Target, a DUF1893 domain-containing protein from a Clostridiales bacterium: MNKIMTDNMKKAVNKLDQGGYTLVVVNGEREYTSKLSGVSPLLDIIKNAPEVLSGACVADKIVGKAAAVLFVYSGVKEVYAKTVSSYAVLVLKKAGINLVYEKKVPYIKNRAGTDICPMEKLVLDIGDPKAGAAALLKAGSPRAEGLS

Starting minibinder: QNYYKNLSEEEFEYELEGMRHMLKYYLKTGSESVLEDAYYMAEDAKDNPKLYKRFKKMIKETLKEYKKQQ

The target site combines a helical face (Ser86, Tyr87, Leu90, Lys94), a strand (Lys104, Val105) leading into a loop (Pro106, Tyr107, Lys109), and nearby Ile116, Leu124 and Asp125. The starting binder met it with two helices and adjoining loops. All structures and effects described here were computed, not measured in experiments.

Each design was built on and compared with the reference, the best design up to that point. Substitutions are always in the binder, and contact partners numbered 65 or higher belong to the target.

Design 1 changed Met41 to Leu and was predicted to boost binding. In the binder's second helix, methionine had packed against the target's Leu90, whereas leucine only grazed Leu90 and Lys104. Meanwhile the binder's Met22 gained contact with Ser86. The shorter side chain may have let the helices settle better, though its own contacts do not explain the gain. This became the reference.

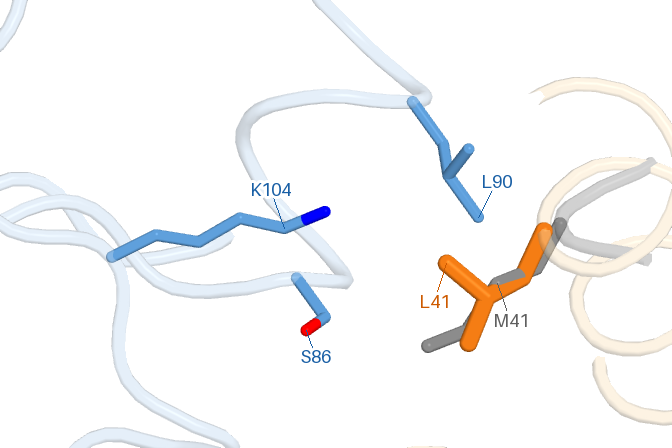
Met41 to Leu near the target's Ser86, Leu90 and Lys104, with the old side chain gray, the new one orange and target residues blue. In every panel, a dashed line is a polar contact in that particular model; the discussion ignores those that don't recur across predictions.

Design 2 combined Glu15 to Asp, Gly18 to Glu and Ser33 to Glu, and was predicted to destabilize the complex greatly. No reliable binding arrangement emerged. Glu15 had formed a salt bridge with the target's Lys104, Gly18 lay beside Pro106, and Ser33 rested on Asp125. A shortened bridge, crowding at the glycine or repulsion from Asp125 could each have contributed.

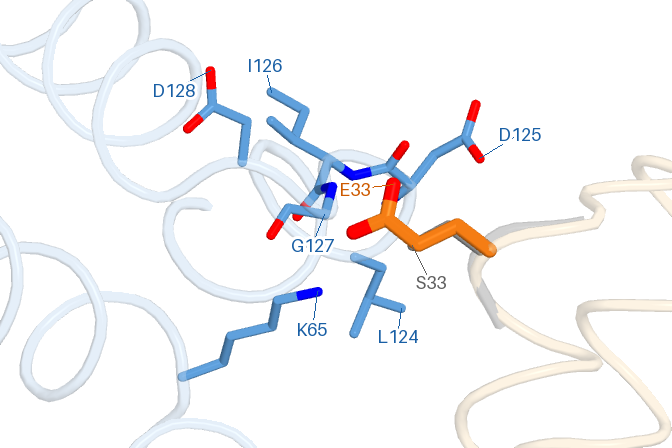
Ser33 to Glu, overlaid on the reference pose, near the target's Lys65, Leu124 and Asp125.

Design 3 made Tyr14 to Asp, Gly18 to Met and His21 to Val, all in the first helix, and predicted binding diminished sharply. Asp14 kept the tyrosine's contact with Pro106 but lost Val105. Val21 reached Ile116 but gave up the histidine's hydrogen bond to Tyr87. Met18 packed against Ser86, Tyr87 and Pro106, a reminder that added contacts need not mean a better design.

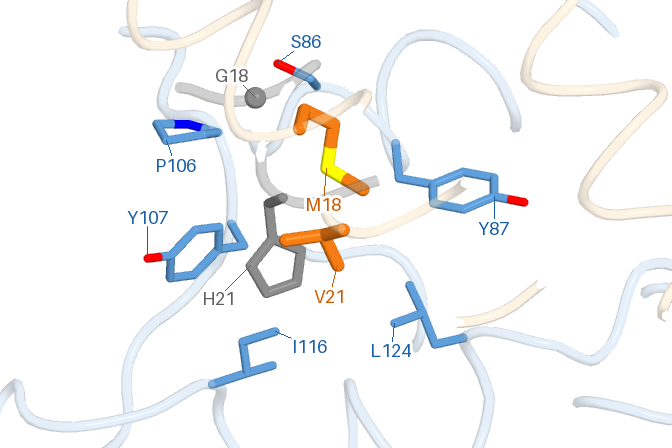
His21 to Val and Gly18 to Met among the target's Ser86, Tyr87, Pro106, Tyr107 and Ile116.

With Tyr3 to Met, Ser31 to Ala and Asp37 to Ser, design 4 was predicted to destabilize the complex severely. Met3 abandoned the target's Lys104, Ala31 could not keep the serine's hydrogen bond to Asp125, and Ser37 touched Tyr87 in place of Leu90. The binder's Tyr14 also left Val105 and Pro106, so the disturbance spread beyond the substituted positions.

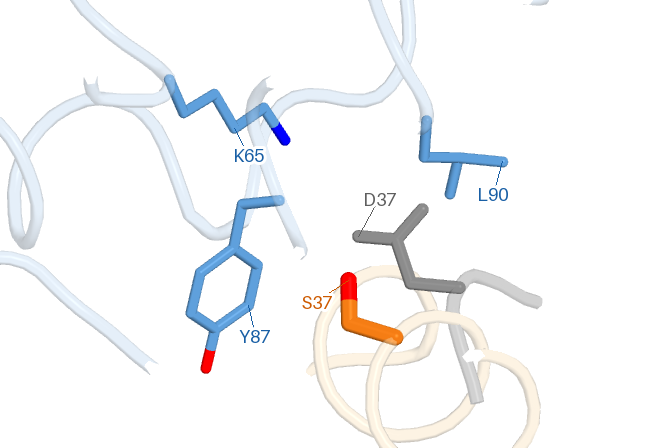
Asp37 to Ser beside the target's Lys65, Tyr87 and Leu90.

Design 5 introduced Glu15 to Trp, Ser31 to Lys and Asp44 to Trp, which together were predicted to diminish binding greatly. The binder shifted. Trp15 covered Lys104, Val105 and Pro106, but the tryptophans removed salt bridges to the target's Lys104 and Lys93. Lys31 lost the hydrogen bond to Asp125 and approached the like-charged Lys94, so poorer charge matching is a plausible cause.

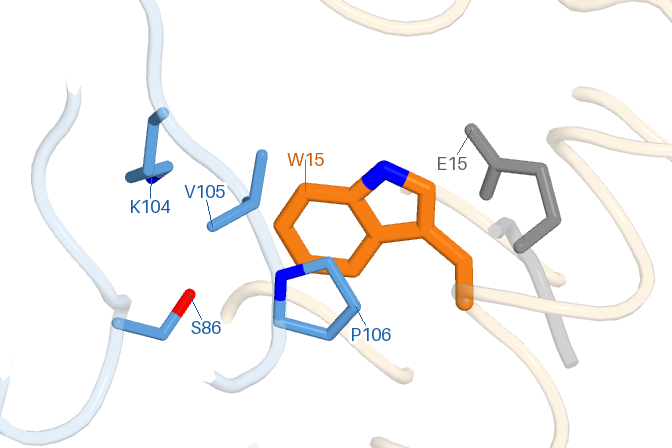
Glu15 to Trp by the target's Lys104, Val105 and Pro106, with the old binder overlaid on the new pose.

In design 6, Glu15 to Leu alone was predicted to destabilize the complex markedly. The binder adopted a different pose, with leucine against Tyr87 and the salt bridge to Lys104 gone. That charge pair may have helped orient this version of the binder.

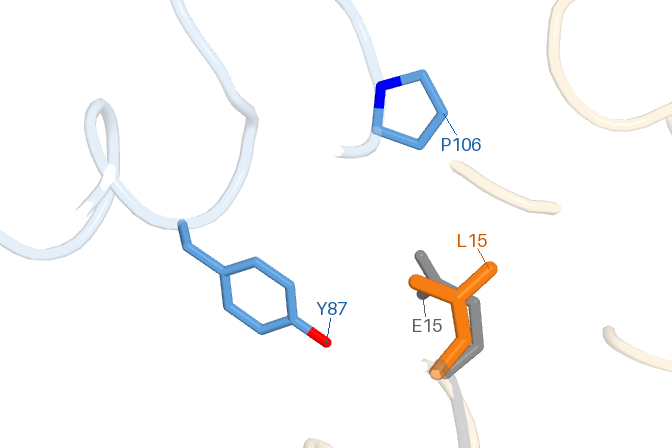
Glu15 to Leu near the target's Tyr87 and Pro106, with the old binder overlaid on the new pose.

Design 7 carried Tyr4 to Leu, Tyr14 to Glu and Met22 to Ala, and its predicted binding diminished steeply. Leu4 lacked the hydroxyl that could hydrogen-bond to the target's Lys104. Glu14 left Val105 and Pro106, a nonpolar surface probably ill suited to a carboxylate. Ala22 stayed on Tyr87 and made a backbone hydrogen bond to it, but lost Ser86.

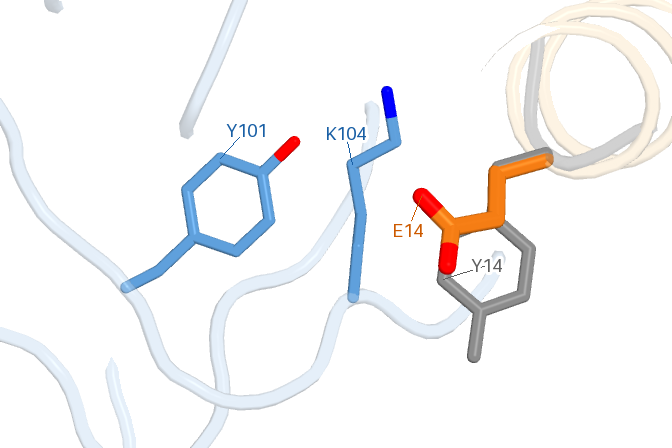
Tyr14 to Glu near the target's Tyr101 and Lys104, with the old binder overlaid on the new pose.

Tyr3 to Trp, Met22 to Ile and Ser31 to Tyr made up design 8, which was predicted to destabilize the complex severely. The original residues had contacted Lys104, Ser86 and Tyr87, and Asp125, respectively. Added bulk or branching may have fitted poorly, but without a trustworthy pose the cause remained unclear.

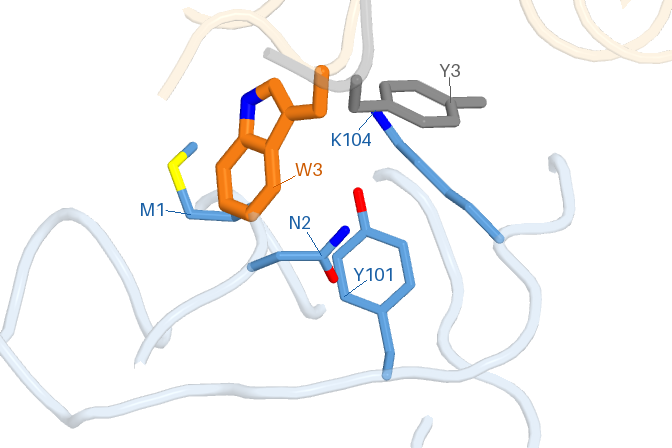
Tyr3 to Trp, overlaid on the reference pose, near the target's Tyr101 and Lys104.

Design 9 paired Tyr3 to Asn with Tyr25 to Lys and was predicted to diminish binding greatly. Asn3 lost the tyrosine's packing on Lys104. Lys25 formed a salt bridge with Asp125 but no longer touched Leu124, and the binder's Ser31 and Ser33 lost their interactions with Asp125. An exposed salt bridge competes with water, which may be why it did not compensate.

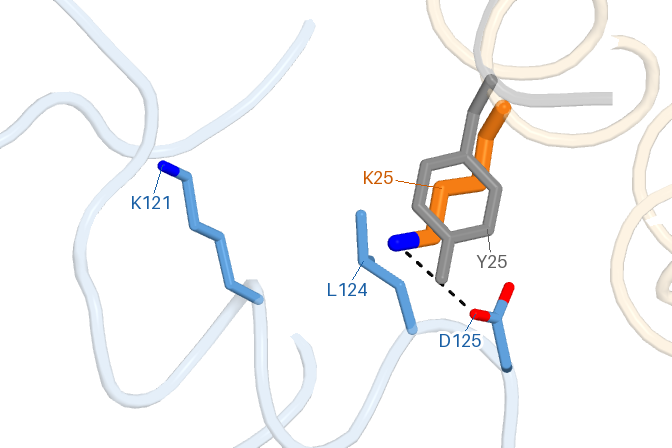
Tyr25 to Lys beside the target's Lys121, Leu124 and Asp125.

Design 10 paired His21 to Phe with Tyr25 to Thr and was predicted to stabilize the complex. Phe21 gave up Tyr87 and packed against Tyr107, Asp115 and Ile116, while the smaller Thr25 kept only Asp125. The binder shifted, letting its Tyr14 pack on the target's Tyr107 and hydrogen-bond to that residue's backbone. Tyr3 gained a hydrogen bond to the backbone of Lys104, while Tyr4 and Glu15 released that lysine. This became the reference.

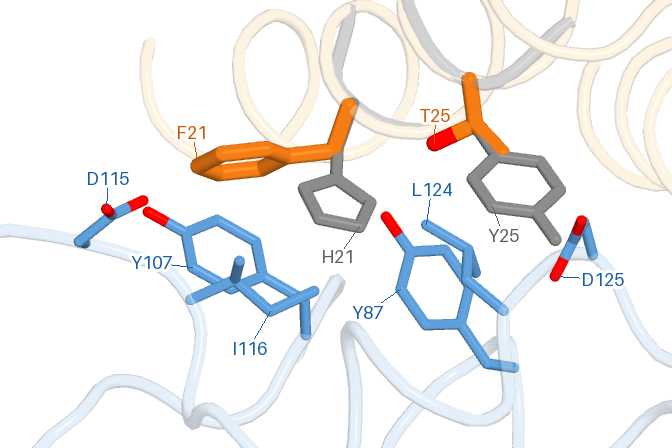
His21 to Phe and Tyr25 to Thr near the target's Tyr87, Tyr107, Ile116 and Asp125, with the old binder overlaid on the new pose.

Design 11, with Tyr14 to Phe, Glu17 to Arg and Met22 to Gln, was predicted to diminish binding. Phe14 preserved the ring's packing but lost the hydrogen bond to the Tyr107 backbone. Arg17 still bonded to Tyr107, yet brought positive charge near Lys109, and polar Gln22 largely withdrew from Tyr87. Any of these could have mattered.

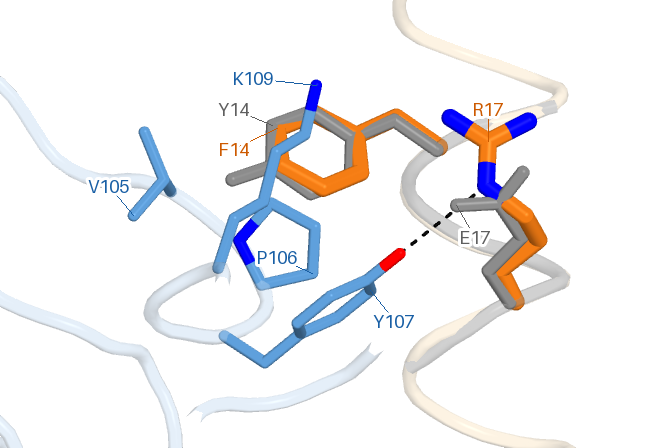
Tyr14 to Phe and Glu17 to Arg beside the target's Val105, Pro106, Tyr107 and Lys109.

The single substitution in design 12, Tyr14 to Gln, was predicted to destabilize the complex greatly. Tyrosine had spanned Val105, Pro106, Tyr107 and Lys109, while glutamine touched only Pro106. The backbone hydrogen bond disappeared, as did the bond from the binder's Glu17 to Tyr107. The broad ring thus appeared to anchor the helix against this loop.

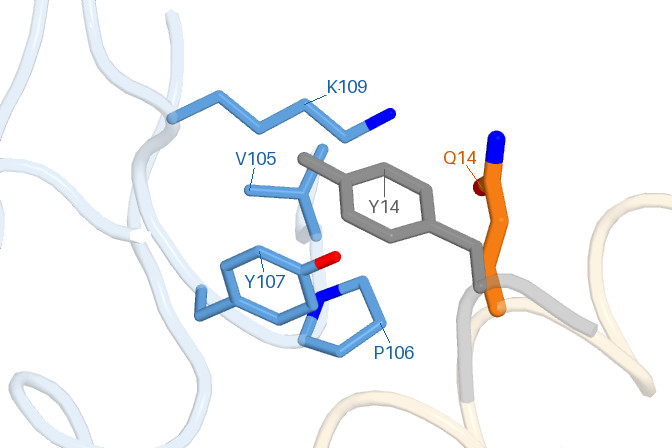
Tyr14 to Gln against the target's Val105, Pro106, Tyr107 and Lys109.

Design 13 brought together Glu15 to Asn, Gly18 to Lys and Leu41 to Tyr, and predicted binding diminished drastically. No dependable pose was found. In the reference, Glu15 touched Pro106, the Gly18 backbone hydrogen-bonded to Tyr87, and Leu41 nestled against Ser86, Tyr87 and Leu90. Larger residues at the latter two positions may have crowded the interface.

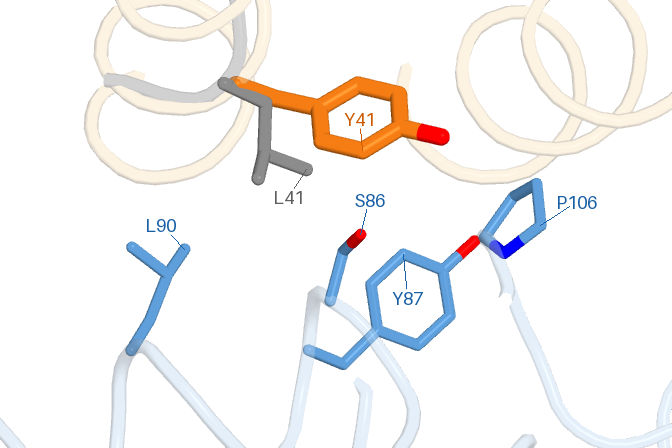
Leu41 to Tyr, overlaid on the reference pose, near the target's Ser86, Tyr87 and Leu90.

Design 14 changed Glu15 to Met, leaving predicted binding essentially unchanged. Both side chains packed on the target's Pro106. Unlike in design 6, the glutamate had no salt bridge to lose in this pose, which may explain the tolerance. The reference kept Glu15.

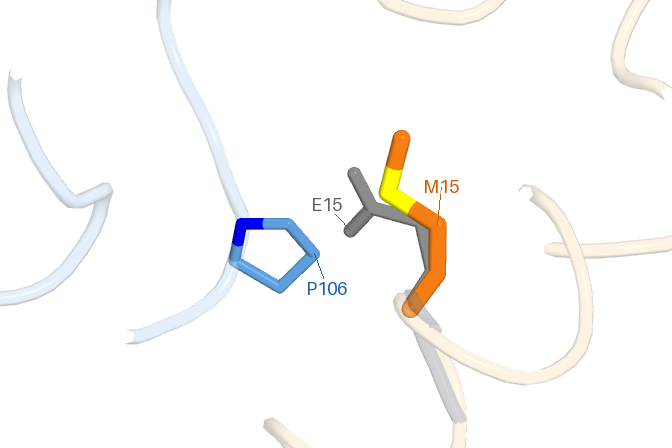
Glu15 to Met next to the target's Pro106.

Design 15 reversed an earlier substitution with Phe21 to His, and the complex was predicted to be about as stable. Histidine lost Asp115 but kept Tyr107 and Ile116, so either ring served. Because Thr25 remained, this pointed to Tyr25 to Thr as the main source of the gain in design 10. The reference kept Phe21.

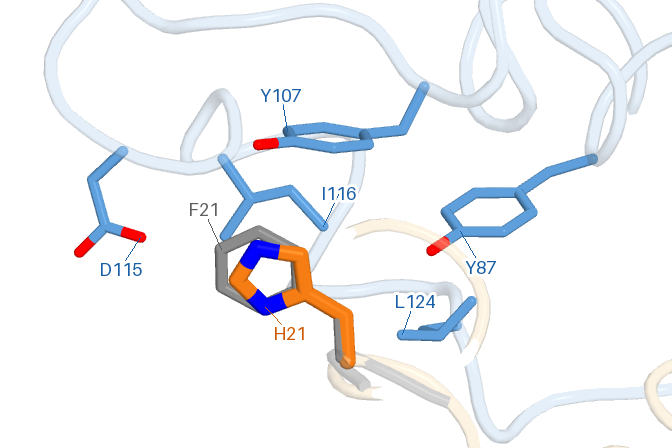
Phe21 to His among the target's Tyr87, Tyr107, Asp115 and Ile116.

Design 16 combined Met22 to Leu, Val34 to Ala and Tyr40 to Ile, and was predicted to boost binding. Leu22 kept Tyr87 and added Leu124, while Ala34 drew back from Leu124 and the binder's Thr25 gained contact with it. Ile40 packed on Leu90, as tyrosine had. Better nonpolar packing around Leu124 is a reasonable explanation, although no substitution was tested alone. This became the reference.

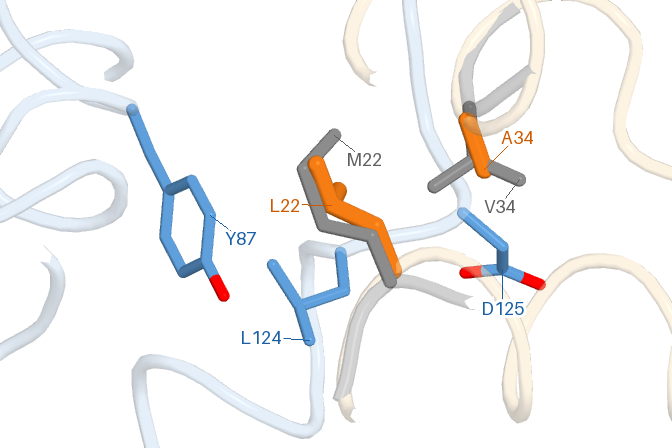
Met22 to Leu and Val34 to Ala near the target's Tyr87, Leu124 and Asp125.

In design 17, Glu36 to Asp made little difference to predicted binding. Glutamate had only brushed the target's Lys94, and the shorter aspartate made no lasting contact, as suits a peripheral position. The reference stayed.

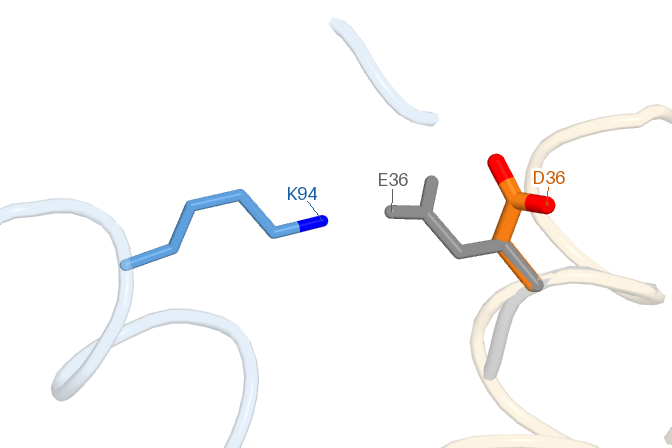
Glu36 to Asp near the target's Lys94.

Design 18 made Gln1 to Ala, Tyr14 to Met and Phe21 to Leu, and was predicted to destabilize the complex. Ala1 lost only a faint contact with Tyr101, and Leu21 retained Tyr107 and Ile116. Met14 kept some packing but lost Val105 and the hydrogen bond to the Tyr107 backbone, making it the likeliest cause.

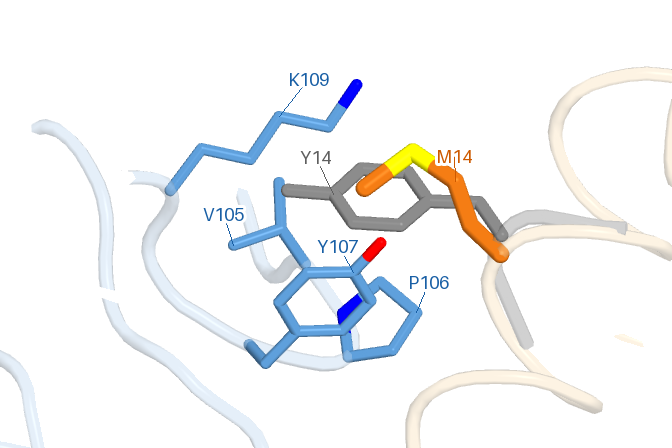
Tyr14 to Met beside the target's Val105, Pro106, Tyr107 and Lys109.

Phe21 to Leu and Asp37 to Ala, in design 19, were predicted to diminish binding severely. No credible pose remained. Leu21 had kept its partners in design 18, so suspicion fell on removing Asp37, which lay against the target's Leu90, although the substitutions were not separated.

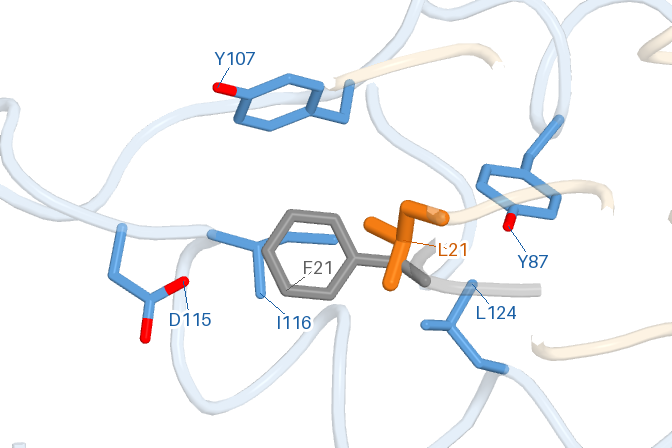
Phe21 to Leu among the target's Tyr87, Tyr107, Asp115 and Ile116.

Design 16 was the best overall, with a confidently modelled interface and predicted binding far better than at the start. It carried His21 to Phe, Met22 to Leu, Tyr25 to Thr, Val34 to Ala, Tyr40 to Ile and Met41 to Leu.

Its sequence: QNYYKNLSEEEFEYELEGMRFLLKTYLKTGSESALEDAYILAEDAKDNPKLYKRFKKMIKETLKEYKKQQ

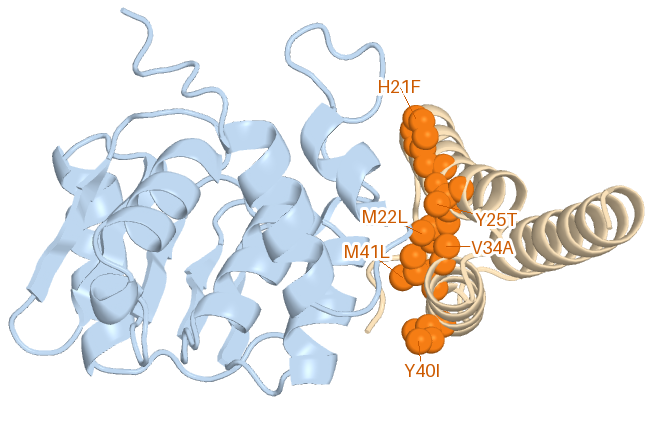
The final complex, with the target pale blue, the binder pale orange and side chains differing from the start shown as orange spheres.

For this target, the predictions favored a tyrosine at binder position 14, lying along the target's Val105, Pro106, Tyr107 and Lys109 and bonding to the backbone. Glu17 and a ring at position 21 supported this anchor at Tyr107. They also favored compact nonpolar residues at binder positions 22, 40 and 41 against Tyr87, Leu90 and Leu124, with small polar Thr25 and Ser31 beside Asp125. Binder position 36 was tolerant, as was position 15 once its salt bridge had gone.

The predictions argued against replacing Tyr14 and, less certainly because these changes came only in combinations, against enlarging Gly18 or Ser31, replacing Tyr3 or Asp37, and placing positive charge near the target's lysines.